# Mutating a minibinder against a Clostridium acetyltransferase domain protein

The surface covered by this binder, on an acetyltransferase domain protein from Clostridium, consisted mostly of loops, bordered by strands and helices. The 88-residue minibinder met it with helix 3, helix 4 and the loop between them. All structures and binding outcomes here were computed, and none was measured.

Target sequence: MRSEIKLLPINAKSQSIFKNLMTLYLHDLSEFADDLKINSEGLFEYDGIEYYFKDENLKPFFIYVNADIAGFVLLNSGRYVPENIDYSVHELFLMKAYRKKGIASIVVEKLFQLYKGNYKVVQLYHNTPAINFWRNFYKKSSINYEEFEEMIDGQKGIFQIFSVI

Starting binder: SIAELLRKIKDPKELIKELEKQYKEFEKLLGDNEEAKKILKELKEYVEIAKDLLNAKFSKKFASIIGYLSYHAIGKVEKLEKIAEKNS

Predicted structure:
């Protein structure tokens, strides 16, 4: 394997790049969420995105494969996760060219080396690729987890709770 | 207790409105209380962020975060109740 995978924090001057990648991600997600609407410019918006540059408990990272931005990952903590939970991998996006190559697993492994604690993550109920990714990741990493369904504002989500030691 | 009643509110919009009401009432009661000052500041911040996210165009992506903020805010109300009882 010759590819180098890095996580680099997204700073305020890279906000436009992050917003552009977010519209690509939300387009993919619209397959599973029928309430996603484009704005008057034809873009999907993530209206709360600015908080990721104001609050240290919201940690956005670009995913680099060598010198190229391949996607992003959002790590939430503190007031943005439940009591007794340290972190949530809130969003994980790879552009299609980088999928099915083990890159997402490496990204999650790198996060878990840096941010140990109790995790709660969620996938939309119909997002089978995301659900399968996490279930396979836990299996390969020998992570014991609890899984349950819960309604999220009228949509069903699948949640996993686990510890990273 | 107020916190127990708040935990029974299922509608996020109603819960956030009631949390804002409770902030205002506890600010009047305990605003000069040194033990309460930080808790009141945190409660205000949680309510303000939750309201912003609730009003977002794509609020469903924030539904879990809105719930977490609201749950933490209820915990702050619970602490304020206890302080008020100690000072009554």
């Amino acid at each position: 394997m010759r590819s180098e995978i890095k996580l680099l924090p997204i700073n305020a001057k890279s906000q436009s790049i992050f917003k552009n990648l977010m519209t690509l991600y939300l387009h993919d997600l619209s397959e599973f969420a029928d309430d996603l609407k484009i704005n008057s410019e034809g873009l999907f918006e993530y209206d709360g995105i600015e908080y990721y540059f104001k609050d240290e408990n919201l940690k956005p990272f670009f995913i680099y494969v060598n010198a190229d931005i391949a996607g992003f990952v959002l790590l939430n903590s503190g007031r943005y996760v439940p009591e007794n939970i340290d972190y949530s991998v809130h969003e994980l996006f790879l552009m299609k060219a980088y999928r099915k190559k083990g890159i997402a697993s490496i990204v999650v492994e790198k996060l878990f080396q840096l941010y140990k604690g109790n995790y709660k993550v969620v996938q939309l109920y119909h997002n089978t690729p995301a659900i399968n990714f996490w279930r396979n990741f836990y299996k390969k990493s020998s992570i014991n987890y609890e899984e349950f369904e819960e309604m999220i504002d009228g949509q069903k989500g699948i949640f996993q709770i686990f510890s990273v030691i | 207790s107020i916190a127990e009643l708040l935990r029974k509110i299922k509608d996020p919009k109603e819960l956030i409105k009631e949390l804002e009401k409770q902030y205002k009432e506890f600010e009047k009661l305990l605003g000069d209380n040194e033990e309460a000052k930080k808790i009141l500041k945190e409660l205000k911040e949680y309510v303000e962020i939750a309201k912003d996210l609730l009003n977002a165009k794509f609020s469903k992506k924030f539904a879990s975060i809105i719930g977490y903020l609201s749950y933490h805010a209820i915990g702050k109300v619970e602490k304020l109740e206890k302080i008020a009882e100690k000072n009554s």

Each trial was made on the best design so far, the incumbent, and compared with it. Mutated positions always belong to the binder.

## Helix 3 and the start of helix 4

Trial 1 changed I to V at position 49, where the helix 3 isoleucine rested against target Y51. The mutation was predicted to be neutral, and the starting design stayed. Valine reached the same ring, suggesting that the extra carbon of isoleucine added little.

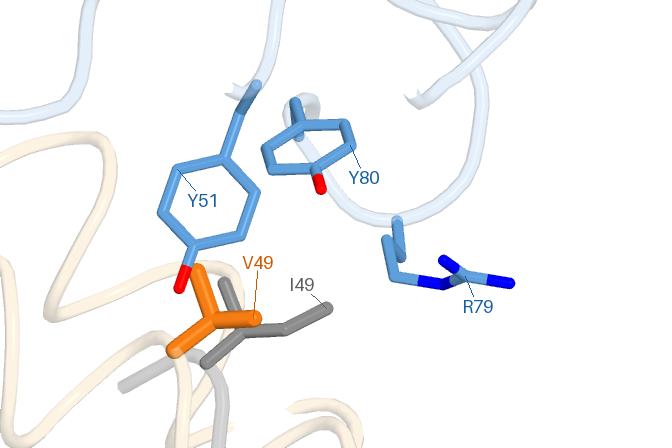
I to V at position 49 near target Y51, R79 and Y80, with the old side chain gray, the new one orange and target residues blue. Dashes in these pictures mark polar contacts in a single prediction; only those that persist from model to model count as bonds in the text.

Trial 2 combined E to K at position 45 with S to R at position 59. The glutamate had formed a salt bridge with target R79, while the serine had no consistent partner. The pair scored level with the incumbent and was not kept. Binder K45 put a positive charge beside target R79, while binder R59 gained a salt bridge to target D153, so a loss and a gain may have cancelled.

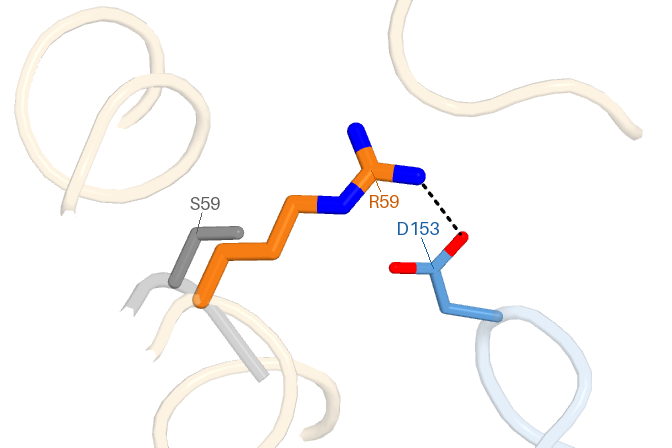
S to R at position 59, shown with target D153.

Trial 3 changed F to N at position 58 and S to L at position 64. The loop phenylalanine had leaned on target L26 and L36, and the helix 4 serine only grazed target I152. The predicted effect was positive, and both mutations were carried forward. Binder N58 still touched target L36 and added hydrogen bonds to the backbone of target K37 and E45. Binder L64 settled onto a hydrophobic patch formed by target V122, I152 and F159. Either could have helped, and this trial did not separate them.

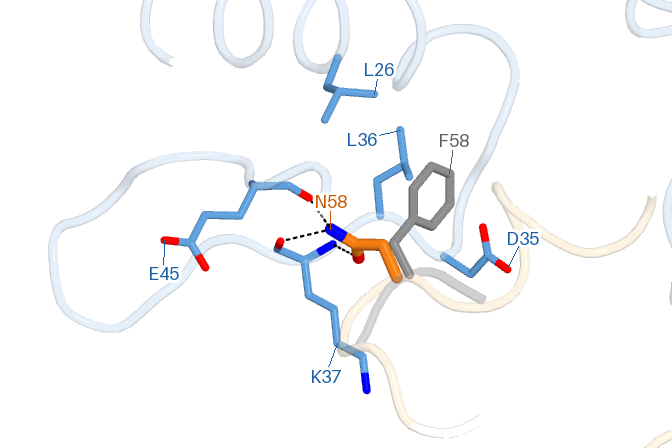
F to N at position 58, with target L26, D35, L36, K37 and E45.

Trial 4 changed F to N at position 62, whose ring lay against target Y46 and G48. The variant outperformed the incumbent in silico and replaced it. The asparagine hydrogen-bonded to the backbone of target D47, and binder N58 gained a backbone hydrogen bond to that residue too. An exposed loop backbone probably suited a small amide better than a bulky ring.

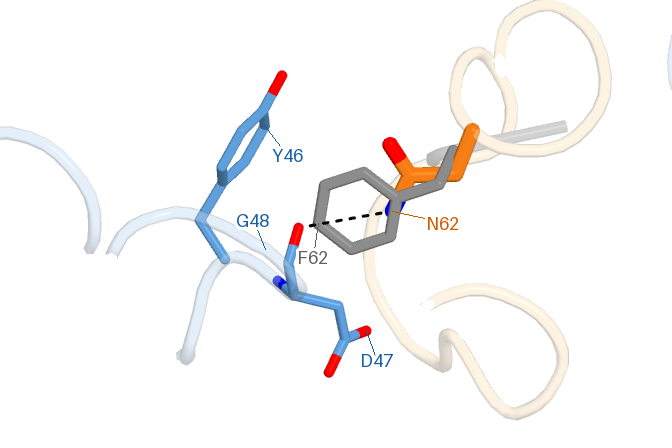
F to N at position 62, beside target Y46, D47 and G48.

## The end of helix 3 and the turn

Trial 5 changed D to W at position 52, where aspartate hydrogen-bonded to target Y51. It scored far below the incumbent and was dropped. Tryptophan lay across target D47, G48 and E50, but the hydrogen bond was gone. Bulk on this polar surface was apparently a poor substitute for it.

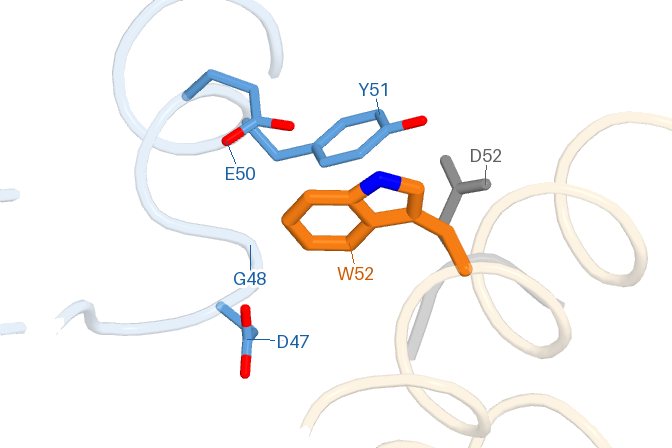
D to W at position 52, with target D47, G48, E50 and Y51.

Trial 6 changed L to E at position 53, a leucine that only brushed target D47 and G48. The predicted effect was strongly negative, so leucine stayed. The variant could not be placed reliably on the target, leaving no contacts to interpret. Repulsion from target D47 or poorer packing within the binder were possible causes.

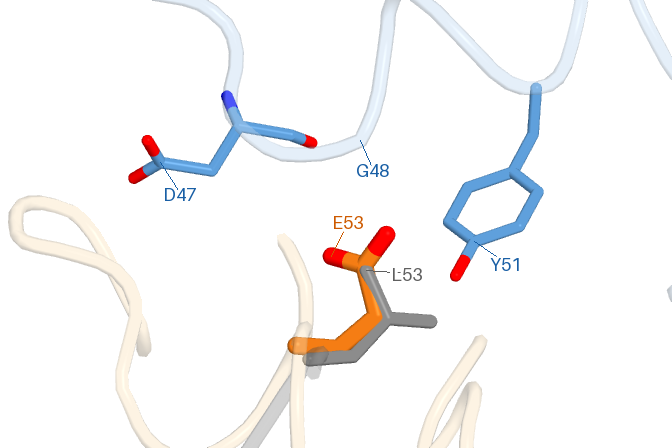
L to E at position 53, near target D47, G48 and Y51.

Trial 7 changed A to G at position 56, where the loop alanine sat against target D47. This was predicted to be beneficial, and glycine joined the incumbent. It made little contact itself, but binder K57 now reached target I38 and N39, and binder S59 gained a backbone hydrogen bond to target D47. Glycine permits backbone angles that are difficult for other residues, which may have let its neighbours fit more closely.

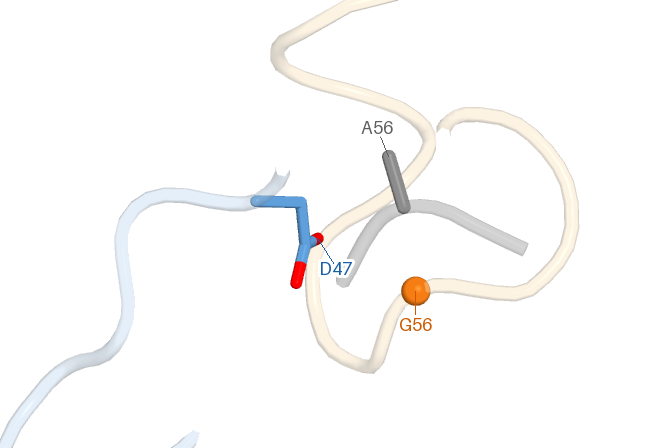
A to G at position 56, next to target D47.

Trial 8 paired L to E at position 53 with Y to L at position 71. The old leucine lightly touched target D47, G48 and Y51, and the tyrosine skimmed target E83. The pair underperformed badly in silico and was discarded. Binder E53 kept the same marginal contacts, and binder L71 had no lasting ones. Given trial 6, the glutamate could have accounted for the drop, leaving the effect at position 71 unknown.

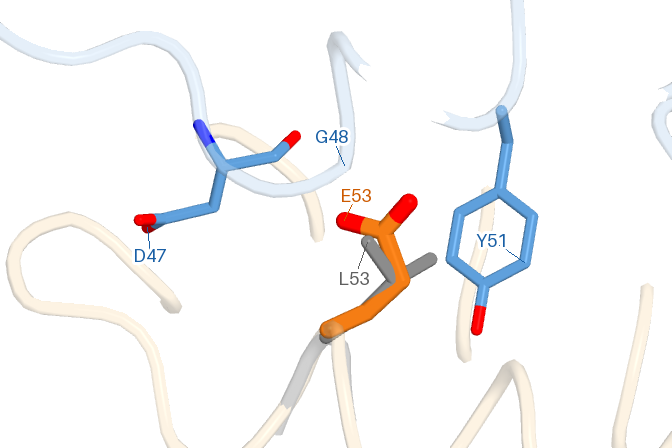
L to E at position 53, drawn with target D47, G48 and Y51.

## Helix 4 and the loop leading into it

Trial 9 changed Y to A at position 68 and H to T at position 72. The tyrosine had covered target Y80, V81 and P82, while the histidine touched target R79 and E83 and hydrogen-bonded to the backbone of target V81. The combination was predicted to be highly deleterious and was rejected. No trustworthy bound arrangement emerged. Shrinking both rings probably removed much of the hold on this target loop, though their shares could not be separated.

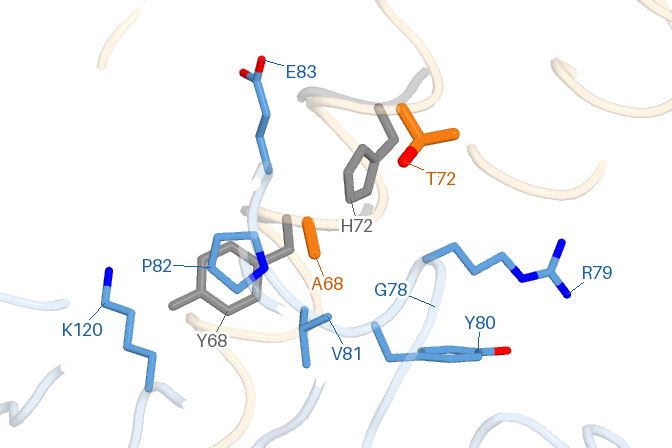
Y to A at position 68 and H to T at position 72, with target G78 through E83 and K120.

Trial 10 changed N to F at position 58. The asparagine touched target L36 and made hydrogen bonds involving target K37, E45 and D47. The variant scored below the incumbent, so asparagine remained. Phenylalanine lay against target D47 and kept that backbone bond but lost the other two, and binder K57 lost contact with target K37, I38 and N39. This isolated one mutation from trial 3 and suggested that the amide helped by pairing with the target's backbone.

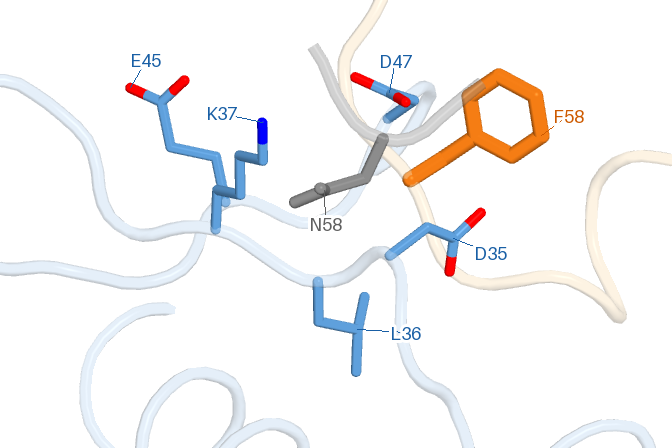
N to F at position 58, among target D35, L36, K37, E45 and D47.

Trial 11 changed N to F at position 62, where the amide bonded to the backbone of target D47. The predicted effect was negative, and the incumbent stood. The ring rested on target Y46 and D47 without that hydrogen bond, supporting the inference from trial 4.

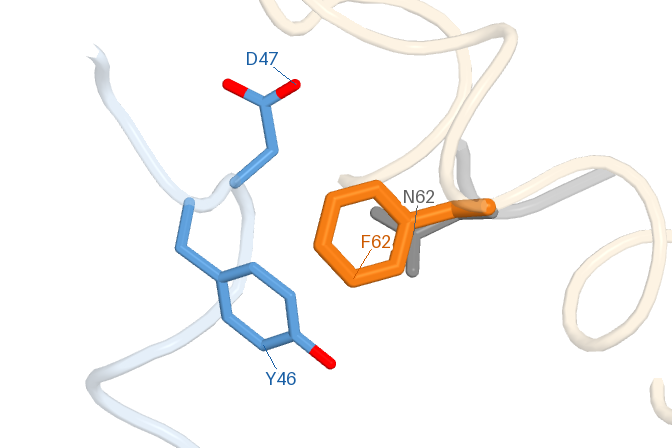
N to F at position 62, beside target Y46 and D47.

## Across both helices and their connecting loop

Trial 12 changed D to F at position 52 and Y to V at position 68. The aspartate had bonded to target Y51, and the tyrosine had spanned target Y80 through P82. The variant scored far below the incumbent and was set aside. Its placement on the target was uncertain. Phenylalanine could not supply the aspartate's hydrogen bond, and valine offered less surface than tyrosine, so either mutation might have been responsible.

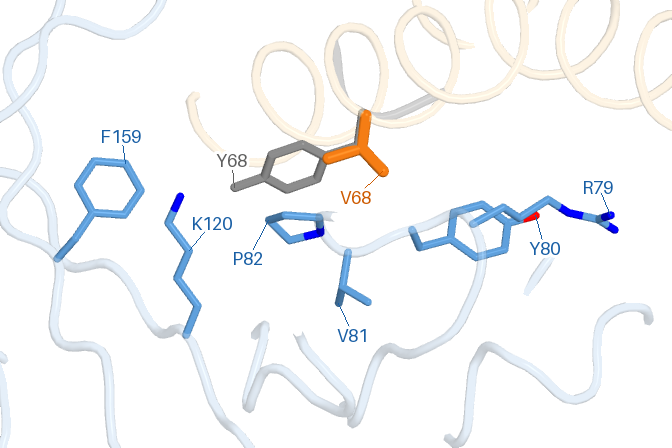
Y to V at position 68, overlaid on the incumbent's pose, with target R79 through P82, K120 and F159.

Trial 13 changed Y to R at position 46 and G to A at position 56. The tyrosine had lain along target R79, and the glycine scarcely met target D47. Together they had a strongly negative predicted effect, and neither was kept. Binder R46 still touched target R79, bringing two positive charges together. Alanine pressed on target D47 again, while binder K57 lost target I38 and N39. Charge repulsion plausibly added to the cost of undoing trial 7.

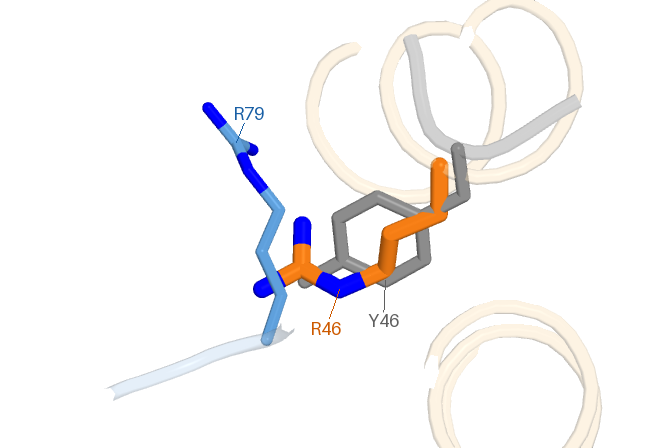
Y to R at position 46, shown with target R79.

Trial 14 changed K to I at position 61. This lysine contacted target L29 and Y46 and formed a salt bridge with target E91. The mutation was predicted to be neutral, and lysine was retained. Of those partners, isoleucine kept only target Y46. The contacts did not explain why losing the salt bridge cost so little.

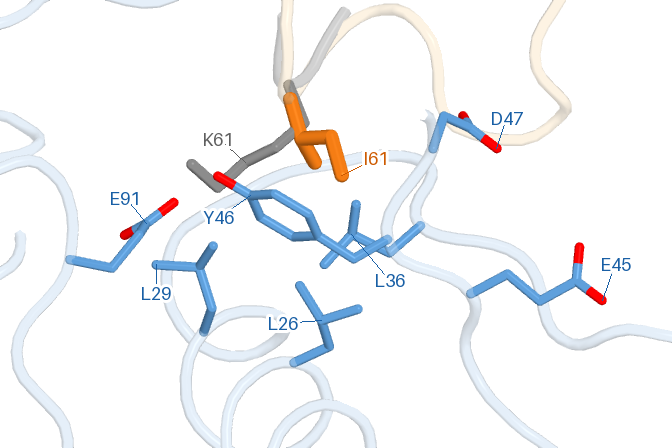
K to I at position 61, with target residues including L29, Y46 and E91.

Trial 15 changed Y to E at position 46, where the ring leaned on target R79. The variant scored above the incumbent and took its place. Glutamate also lay against target R79, although no salt bridge was modelled. General attraction between opposite charges was a likely reason, consistent with the arginine variant in trial 13.

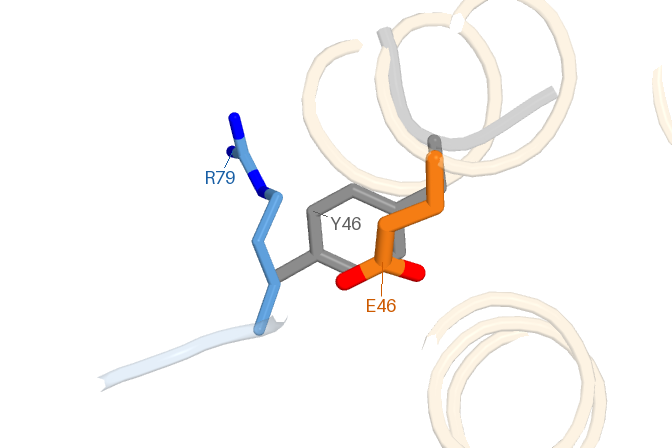
Y to E at position 46, next to target R79.

Trial 16 changed K to D at position 57 and L to Y at position 69. The lysine had stretched across target K37, I38 and N39, with a backbone hydrogen bond to target D47, and the leucine had touched target R79 and Y80. The pair underperformed by a wide margin in silico and was dropped. No dependable complex was predicted. A short acid near target D47, or an oversized ring at position 69, could have disturbed the fit.

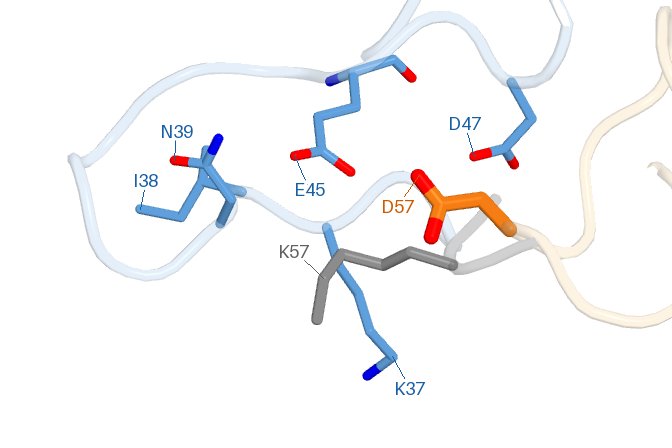
K to D at position 57, overlaid on the incumbent's pose, with target K37, I38, N39, E45 and D47.

## The whole interface

The best design came from trial 15. It carried binder E46, G56, N58, N62 and L64, scored far above the start and had a confidently predicted interface.

Final sequence: SIAELLRKIKDPKELIKELEKQYKEFEKLLGDNEEAKKILKELKEEVEIAKDLLNGKNSKKNALIIGYLSYHAIGKVEKLEKIAEKNS

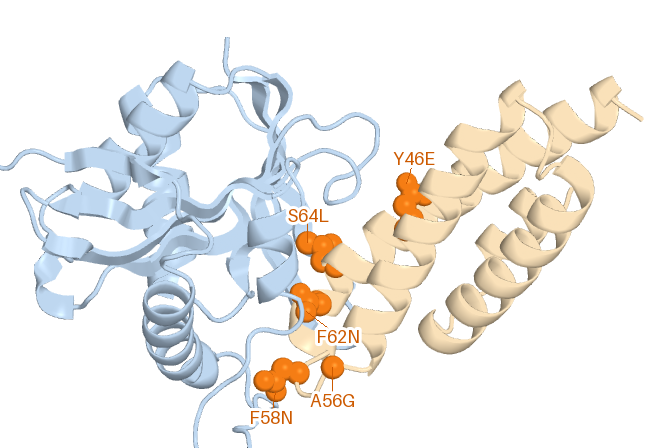
The final complex, with the target pale blue, the binder pale orange and side chains that differ from the start as orange spheres.

Around the binder's turn, the predictions favored glycine at position 56 and asparagines at 58 and 62 that could hydrogen-bond to the target's backbone. On helix 3 they favored glutamate at 46 beside target R79, aspartate at 52 bonded to target Y51, and leucine at 53. The preferred design also had leucine at 64 on the target's hydrophobic patch, lysine at 57, and binder Y68, L69 and H72 over target R79 through E83, though these were only tested in paired mutations. Positions 49 and 61 tolerated the hydrophobic replacements tried.

The predictions argued against aromatic rings at 52, 58 and 62 and against an acid at 53. Less directly, they disfavored a positive charge at 46 and small side chains at 68.